Q: The target is a DUF3168 domain-containing protein from Comamonadaceae.

Target sequence: MTLEVLMVTVLKPLVEGRVFPDVAPEASPLPRLVYQQVGGRALSFVGNELPDLENARMQIAAWARTRAEAKTLIKQAEAALIQAGALQVEPAGASISHFEEDTGLYGSYQDFSIWSDR

Starting minibinder: SEDEEAERQANELLRKVKRDPKRYKRMLKGMSDKAFEFFMEKVKEKGKVSDKTIEFFRKKLKAFLASQ

Folding the sequences together gives this model.
């Protein structure tokens, strides 16, 4: 499985499958998670006798009706990712909060550095 | 002995790194300690080697990369 597929598999139970790449459809139910790869290492390994690893910097946004719900969800996402044995995950950068006036929704954003066996 | 076999296996793993040392140095240099231990765990799984082999390999790999 790819890094993205593993990450999505870990996250889906938190939001009844509402995990979306890049953007969610406008009418998407809440709560939901949206993710975007914002960096990573494109490393190519020769000789497949040792593991090949892949790294991505993933920005994950938790969207909810209240600020507290969004913050709780991003913390749950962090915990689930860190506890998943197939991935090595560390928070990267500061967590930020956002309110979207057009929808009245709260987002909590957190970047993660994620390693997986390719 | 068990230690001798583990060290022999660790030397074999290090030999694989030495086939492309610049690439492995680039990959490993930027890793946090936790990411490095994740790599060690994957080496153990793929090579089906003992914890003792991994301990020898860790020491040998760190010494090798420091010498580069």
């Amino acid at each position: 499985m790819t890094l993205e597929v593993l990450m999505v598999t870990v996250l889906k139970p938190l939001v009844e499958g509402r995990v979306f790449p890049d953007v969610a459809p406008e009418a998407s139910p809440l709560p939901r998670l949206v993710y975007q790869q914002v960096g990573g290492r494109a490393l190519s390994f020769v000789g497949n006798e040792l593991p090949d690893l892949e790294n991505a910097r993933m920005q994950i946004a938790a969207w909810a009706r209240t600020r507290a719900e969004a913050k709780t969800l991003i913390k749950q996402a962090e915990a689930a990712l860190i506890q998943a044995g197939a991935l090595q995950v560390e928070p990267a950068g500061a967590s930020i909060s956002h309110f979207e006036e057009d929808t009245g929704l709260y987002g909590s954003y957190q970047d993660f550095s994620i390693w997986s066996d390719r | 002995s068990e230690d001798e076999e583990a060290e022999r296996q660790a030397n074999e793993l290090l030999r694989k790194v030495k086939r492309d040392p610049k690439r492995y140095k680039r990959m490993l240099k930027g890793m946090s300690d936790k990411a490095f231990e994740f790599f060690m765990e994957k080496v153990k799984e793929k090579g089906k080697v003992s914890d003792k082999t991994i301990e020898f390999f860790r020491k040998k790999l760190k010494a090798f990369l420091a010498s580069q």

A: All structures and binding effects here are model predictions, not experimental findings.

Q: What does Y24H, in the binder's second helix, do?

A: It is predicted to strengthen binding. The tyrosine rests against target L50, whereas the histidine lies against target F45 and hydrogen-bonds to the backbone of S44. Binder F39 also gains contact with target L43 and F45, though binder R23 and M27 lose F45. The smaller polar ring may suit this exposed stretch of backbone. Y24H enters the working design.

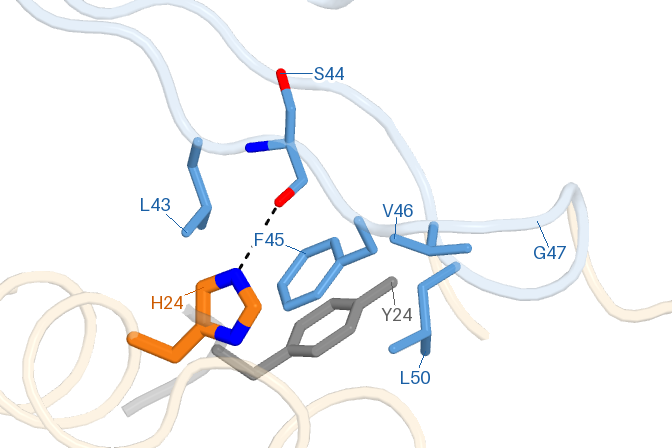
Y24H near target S44, F45 and L50, with the old side chain gray, the new one orange and target residues blue. These views use one predicted model apiece and draw its polar contacts as dashes; the description keeps to bonds found in a majority of the models.

Q: How about K16L in the first helix with K46R in the third?

A: The pair is expected to hurt badly. The binder adopts a different pose: position 16 loses target L50, and position 46 trades target N48 through P51 for F45. Losing hold of that loop may be the cost, but neither substitution can be singled out. Both are dropped.

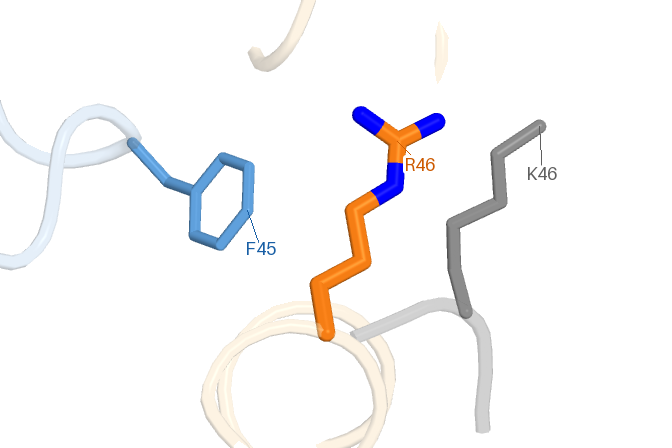
K46R near target F45, with the old binder laid onto the new pose.

Q: And F38H, in the third helix?

A: It is predicted to weaken binding sharply. The phenylalanine nestles among target L53, Q88, W115 and S116, and with histidine no reliable pose emerges. A smaller, more polar ring probably serves this partly hydrophobic patch poorly. F38 stays.

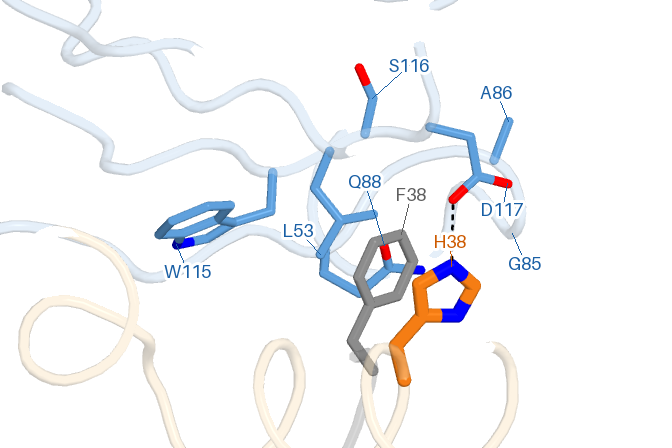
F38H beside target L53, Q88, W115 and S116.

Q: What happens with D20E, in the loop after the first helix?

A: It is expected to hurt, so D20 remains. Neither acid holds a steady contact with the target, and binder V17 and M27 actually gain contacts. The interface does not explain this result.

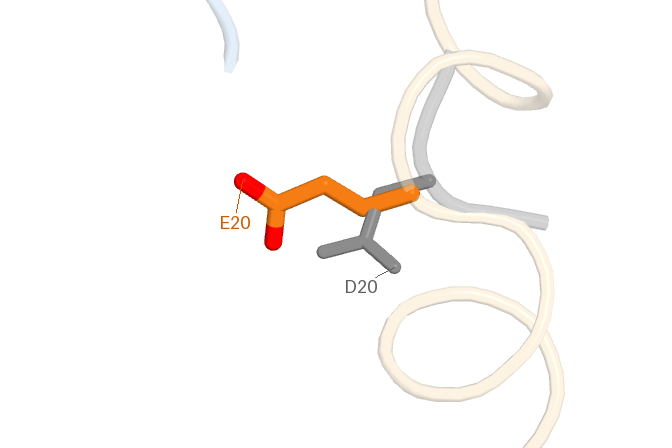
D20E, with no target residue close enough to draw.

Q: What about V17I in the first helix together with F38E?

A: Binding is predicted to weaken greatly, and both are discarded. Binder V17 only grazes target F45 and L50, and the variant has no dependable placement. Putting a charge where F38 meets target L53 and W115 is a plausible cause, although it is not tested alone.

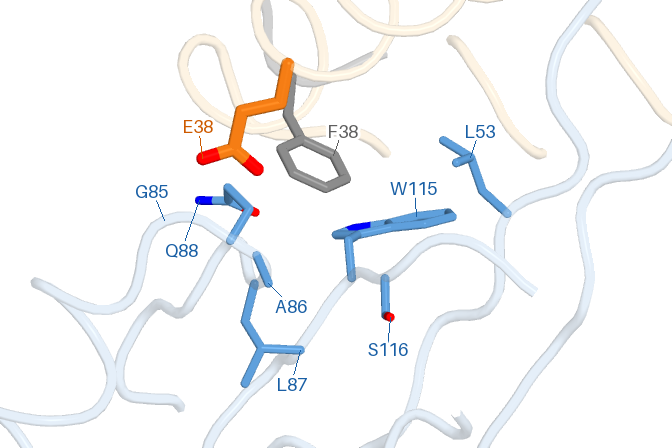
F38E near target L53, Q88 and W115, with the variant laid onto the earlier pose.

Q: Suppose F38H is paired with K42G, one helical turn along?

A: That is expected to hurt severely. Binder H38 touches target Q88 and hydrogen-bonds to D117, but lacks the phenylalanine's contacts with L53, W115 and S116. Glycine gives up the lysine's salt bridge to target D117, scarcely reaches P51 and may loosen the helix. Since F38H is damaging alone, the glycine's share is unclear. Neither is kept.

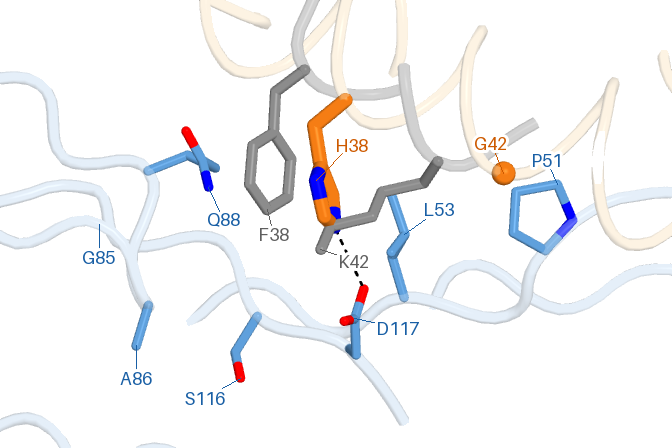
F38H and K42G near target P51, L53, Q88 and D117.

Q: How does H24Y with F38I fare?

A: A large weakening of binding is predicted, and the working design stands. No trustworthy pose is found. The reversion removes the histidine that bonds to target S44, while isoleucine, though hydrophobic, cannot reproduce a flat ring against target L53 and W115. Both may contribute.

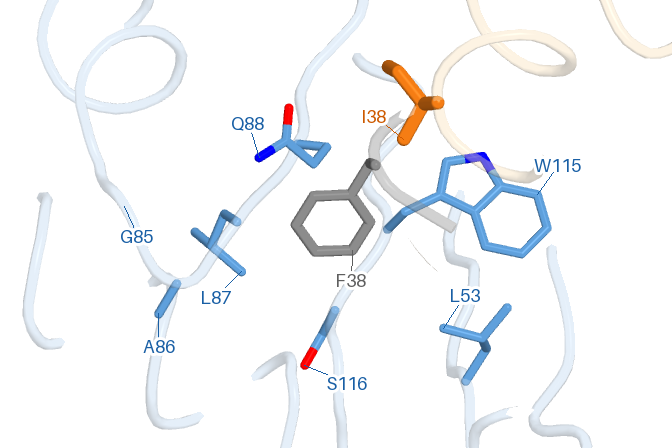
F38I beside target L53, Q88 and W115.

Q: What of R23A in the second helix and F39A in the third?

A: Together they are expected to hurt a great deal and are set aside. Binder R23 only brushes target A42 and S44, and its replacement makes no lasting contact. Binder F39 spans target L43, F45, P51 and L53, of which alanine keeps just F45. Binder K42 also loses its salt bridge. The missing ring seems the likelier problem, though it is not isolated.

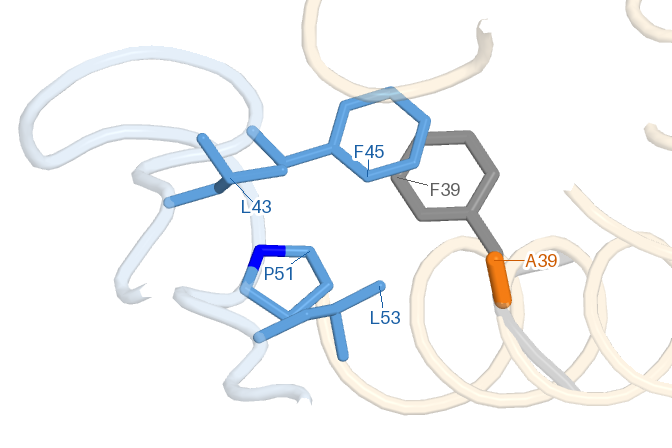
F39A facing target L43, F45, P51 and L53.

Q: And F39E by itself?

A: It is predicted to weaken binding drastically, leaving the binder without a credible pose. The target residues around this position are nonpolar, so a carboxylate would probably shed water without finding a compensating partner. F39 is retained.

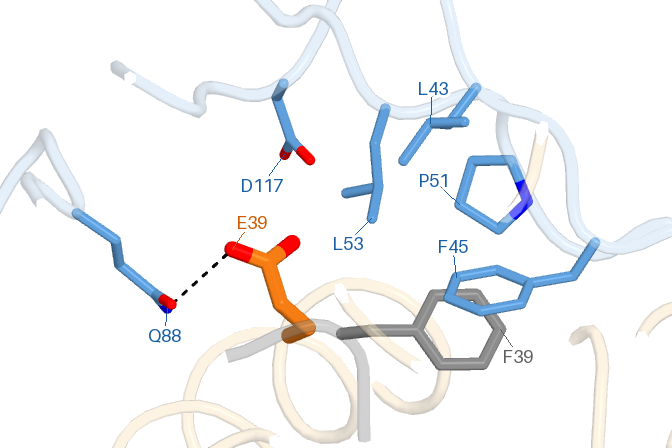
F39E near target L43, F45, P51 and L53.

Q: What does V17I do alongside A35D, in the third helix?

A: The combination is expected to hurt. Binder I17 makes fuller contact with target F45 and L50. Binder D35 still lies against target W115 and adds hydrogen bonds to it and Q88, but sits close to target E90. Repulsion between the acids may outweigh those gains, though the substitutions are not separated. Neither carries forward.

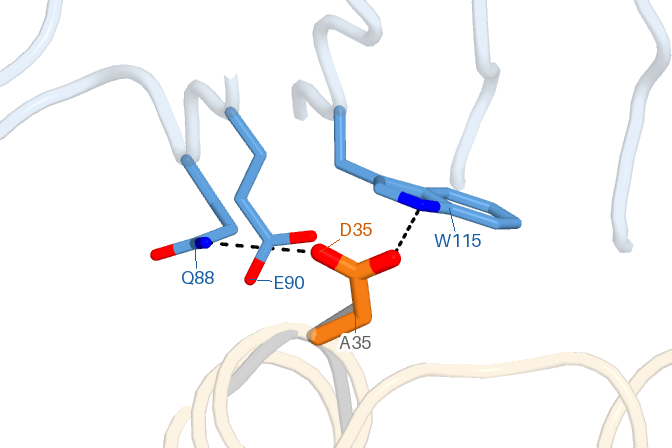
A35D beside target Q88, E90 and W115.

Q: How about L13S, in the first helix, with A35V?

A: Predicted binding weakens steeply, so both are rejected. Binder L13 normally leans on target E49 and L50, and A35 on target W115, but the variant cannot be placed with confidence. Serine removes hydrophobic surface and valine may crowd the tryptophan, so either could be responsible.

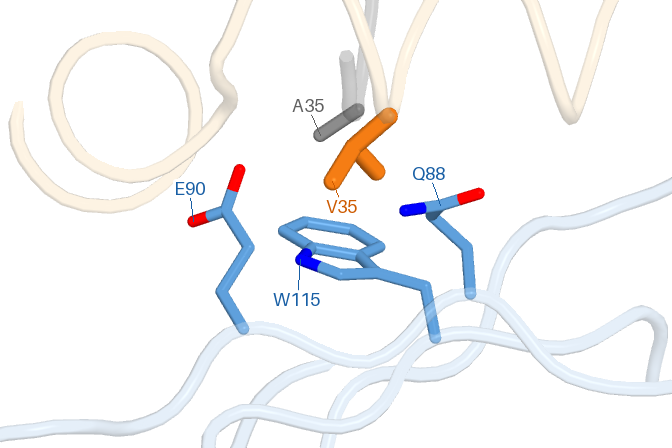
A35V beside target Q88, E90 and W115.

Q: What does the next round, F57Y in the fourth helix, show?

A: It is expected to hurt. The phenylalanine sits against target L50, which the tyrosine hardly reaches, although binder H24 gains contact with target V46. The hydroxyl may be awkward in this nonpolar spot. F57 stays.

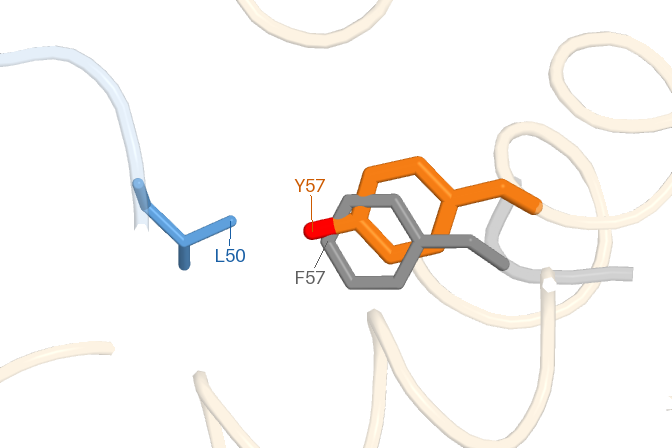
F57Y near target L50.

Q: And K16L combined with M27I, in the second helix?

A: This pair is predicted to strengthen binding. Binder L16 keeps the lysine's contact with target L50 and adds E49, while I27 touches target R41 and L43 just as methionine does. Less flexible, nonpolar side chains may fit more snugly, but the credit cannot be divided. K16L also appears in the damaging pair with K46R, so its partner substitution matters. Both join the working design.

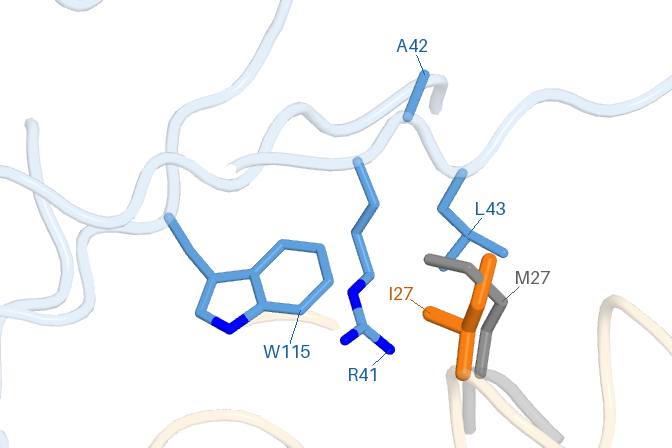
M27I near target R41, A42, L43 and W115.

Q: What about H24I with E41R, in the third helix?

A: Predicted binding is essentially unchanged. Binder I24 keeps target F45 but loses the hydrogen bond to the S44 backbone, which binder R23 now makes instead of bonding to A42. The new arginine at binder position 41 reaches the backbone of target G85, where glutamate had no steady contact. Binder L13 and F57 lose target L50. Gains and losses may cancel, and the working design stays as it is.

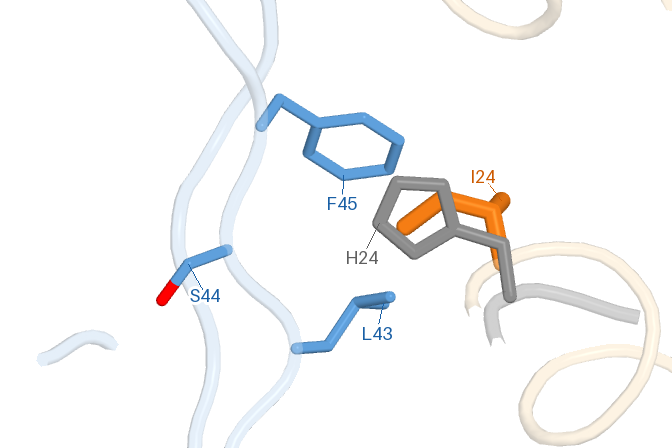
H24I beside target L43, S44 and F45.

Q: What follows from R19F in the first helix and K34R in the third?

A: They are expected to hurt considerably and are not adopted. Binder R19 lies against target V46, and K34 only skims target Q88 and E90. The variant has no reliable pose, and these modest contacts do not explain so large an effect.

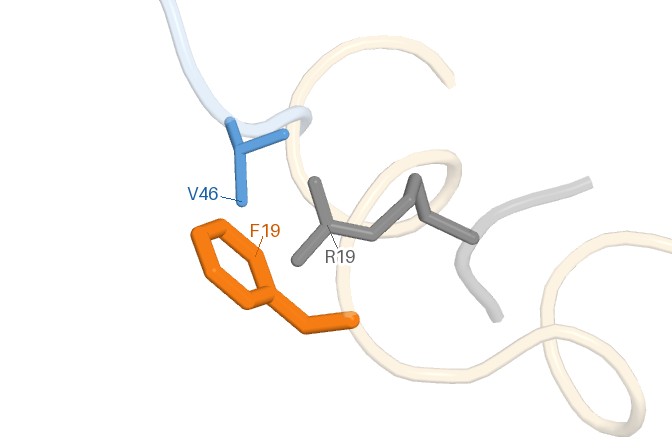
R19F near target V46, with the variant laid onto the earlier pose.

Q: And R23T with K46F?

A: Binding is predicted to weaken, so neither is kept. Threonine loses the arginine's hydrogen bond to the backbone of target A42. Binder F46 covers target N48 through P51, but binder F39 loses target P51 and F57 loses L50. The ring may displace its neighbors, or the lost bond may matter more.

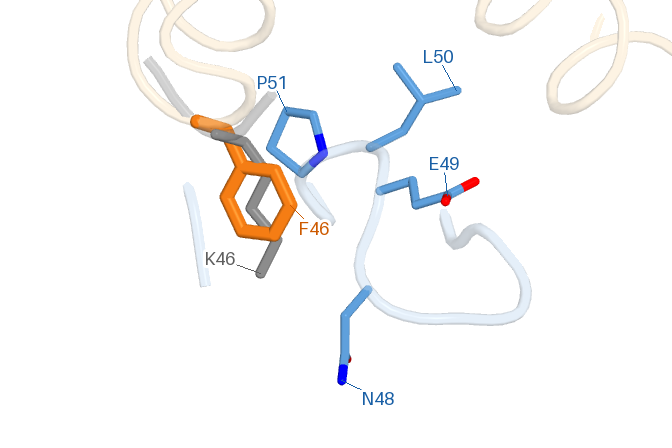
K46F against target N48, E49, L50 and P51.

Q: How does L13V with F39E turn out?

A: It is expected to hurt heavily, with no convincing pose, and is discarded. Valine shortens the side chain that meets target L50. F39E, which puts charge against a nonpolar patch, is already very damaging alone, so little can be learned about L13V.

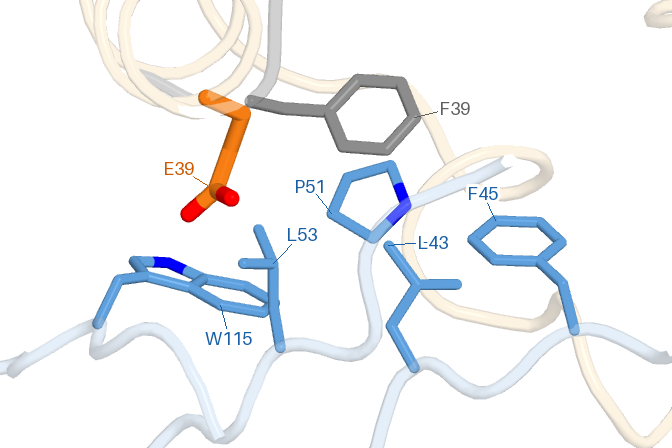
F39E near target L43, F45, P51 and L53, with the variant laid onto the earlier pose.

Q: What about F39W with V43L, both in the third helix?

A: The two are expected to help. Binder W39 keeps target L43, F45, P51 and L53, extends to L50 and hydrogen-bonds to the P51 backbone. The binder's new L43 touches target L50 and P51, as valine does. Binder K46 gains a hydrogen bond to the backbone of target N48, while K42 loses its salt bridge to D117. Indole's broad face and NH group offer a plausible explanation, though leucine may contribute. Both enter the working design.

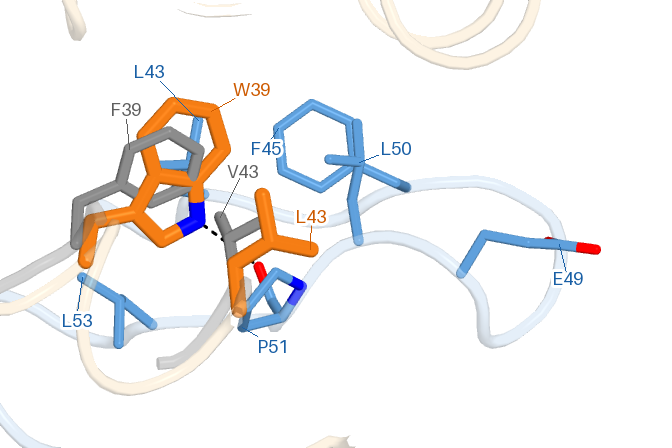
F39W and V43L against target L43, F45, L50, P51 and L53.

Q: And S32R, in the loop before the third helix, with W39M?

A: They are predicted to weaken binding greatly, and no dependable pose remains. The changes remove the serine that hydrogen-bonds to target E90 and the indole that bonds to the target's P51 backbone. Flexible methionine may cover that patch poorly, but its effect is not isolated. Both are dropped.

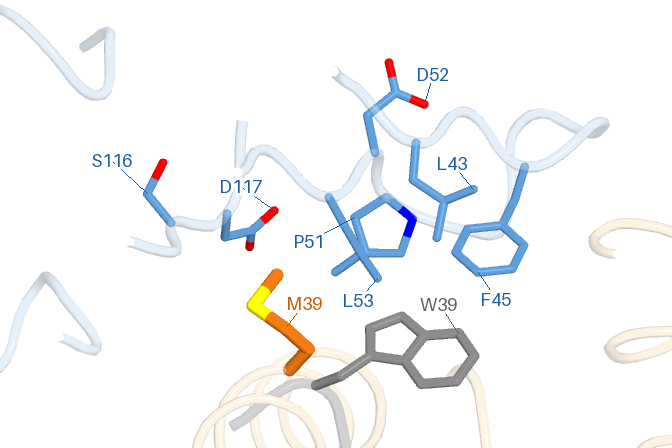
W39M near target L43, F45, P51 and L53.

Q: Which design comes out best overall?

A: The one carrying K16L, Y24H, M27I, F39W and V43L. It is predicted to bind far more strongly than the starting design, with a confidently modelled interface.

Final sequence: SEDEEAERQANELLRLVKRDPKRHKRILKGMSDKAFEFWMEKLKEKGKVSDKTIEFFRKKLKAFLASQ

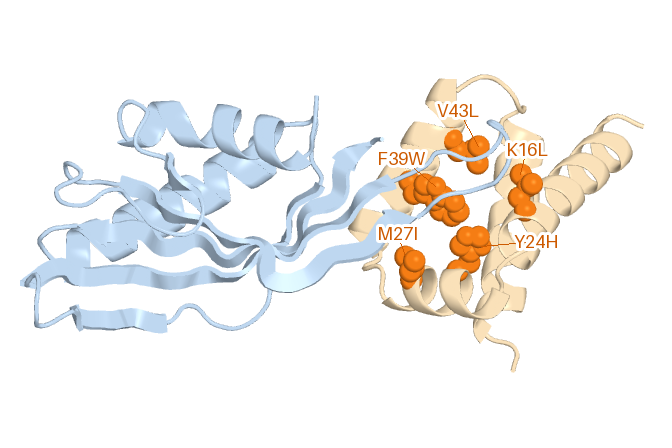
The final complex, with the target pale blue, the binder pale orange and side chains that differ from the start shown as orange spheres.

Q: What does this target want from a binder?

A: The predictions favor large aromatic side chains at the center of the third helix: phenylalanine at binder position 38 against target L53, Q88 and W115, and tryptophan at 39, tested together with leucine at 43, over target L43, F45, L50, P51 and L53.

Around that core, they favor nonpolar cover for target L50 from binder L13, L16, L43 and F57, with I27 on target L43 and a small alanine at 35 against target W115. Histidine suits binder position 24, where it meets target F45 and the S44 backbone, though isoleucine is tolerated alongside E41R. The best design also keeps binder R23, S32 and K46 as hydrogen-bond partners for target A42, E90 and N48, although none is tested alone.

The predictions argue most clearly against smaller or charged side chains at binder positions 38 and 39. They also disfavor tyrosine at 57, glutamate at 20 and, less certainly, an acid at 35 beside target E90.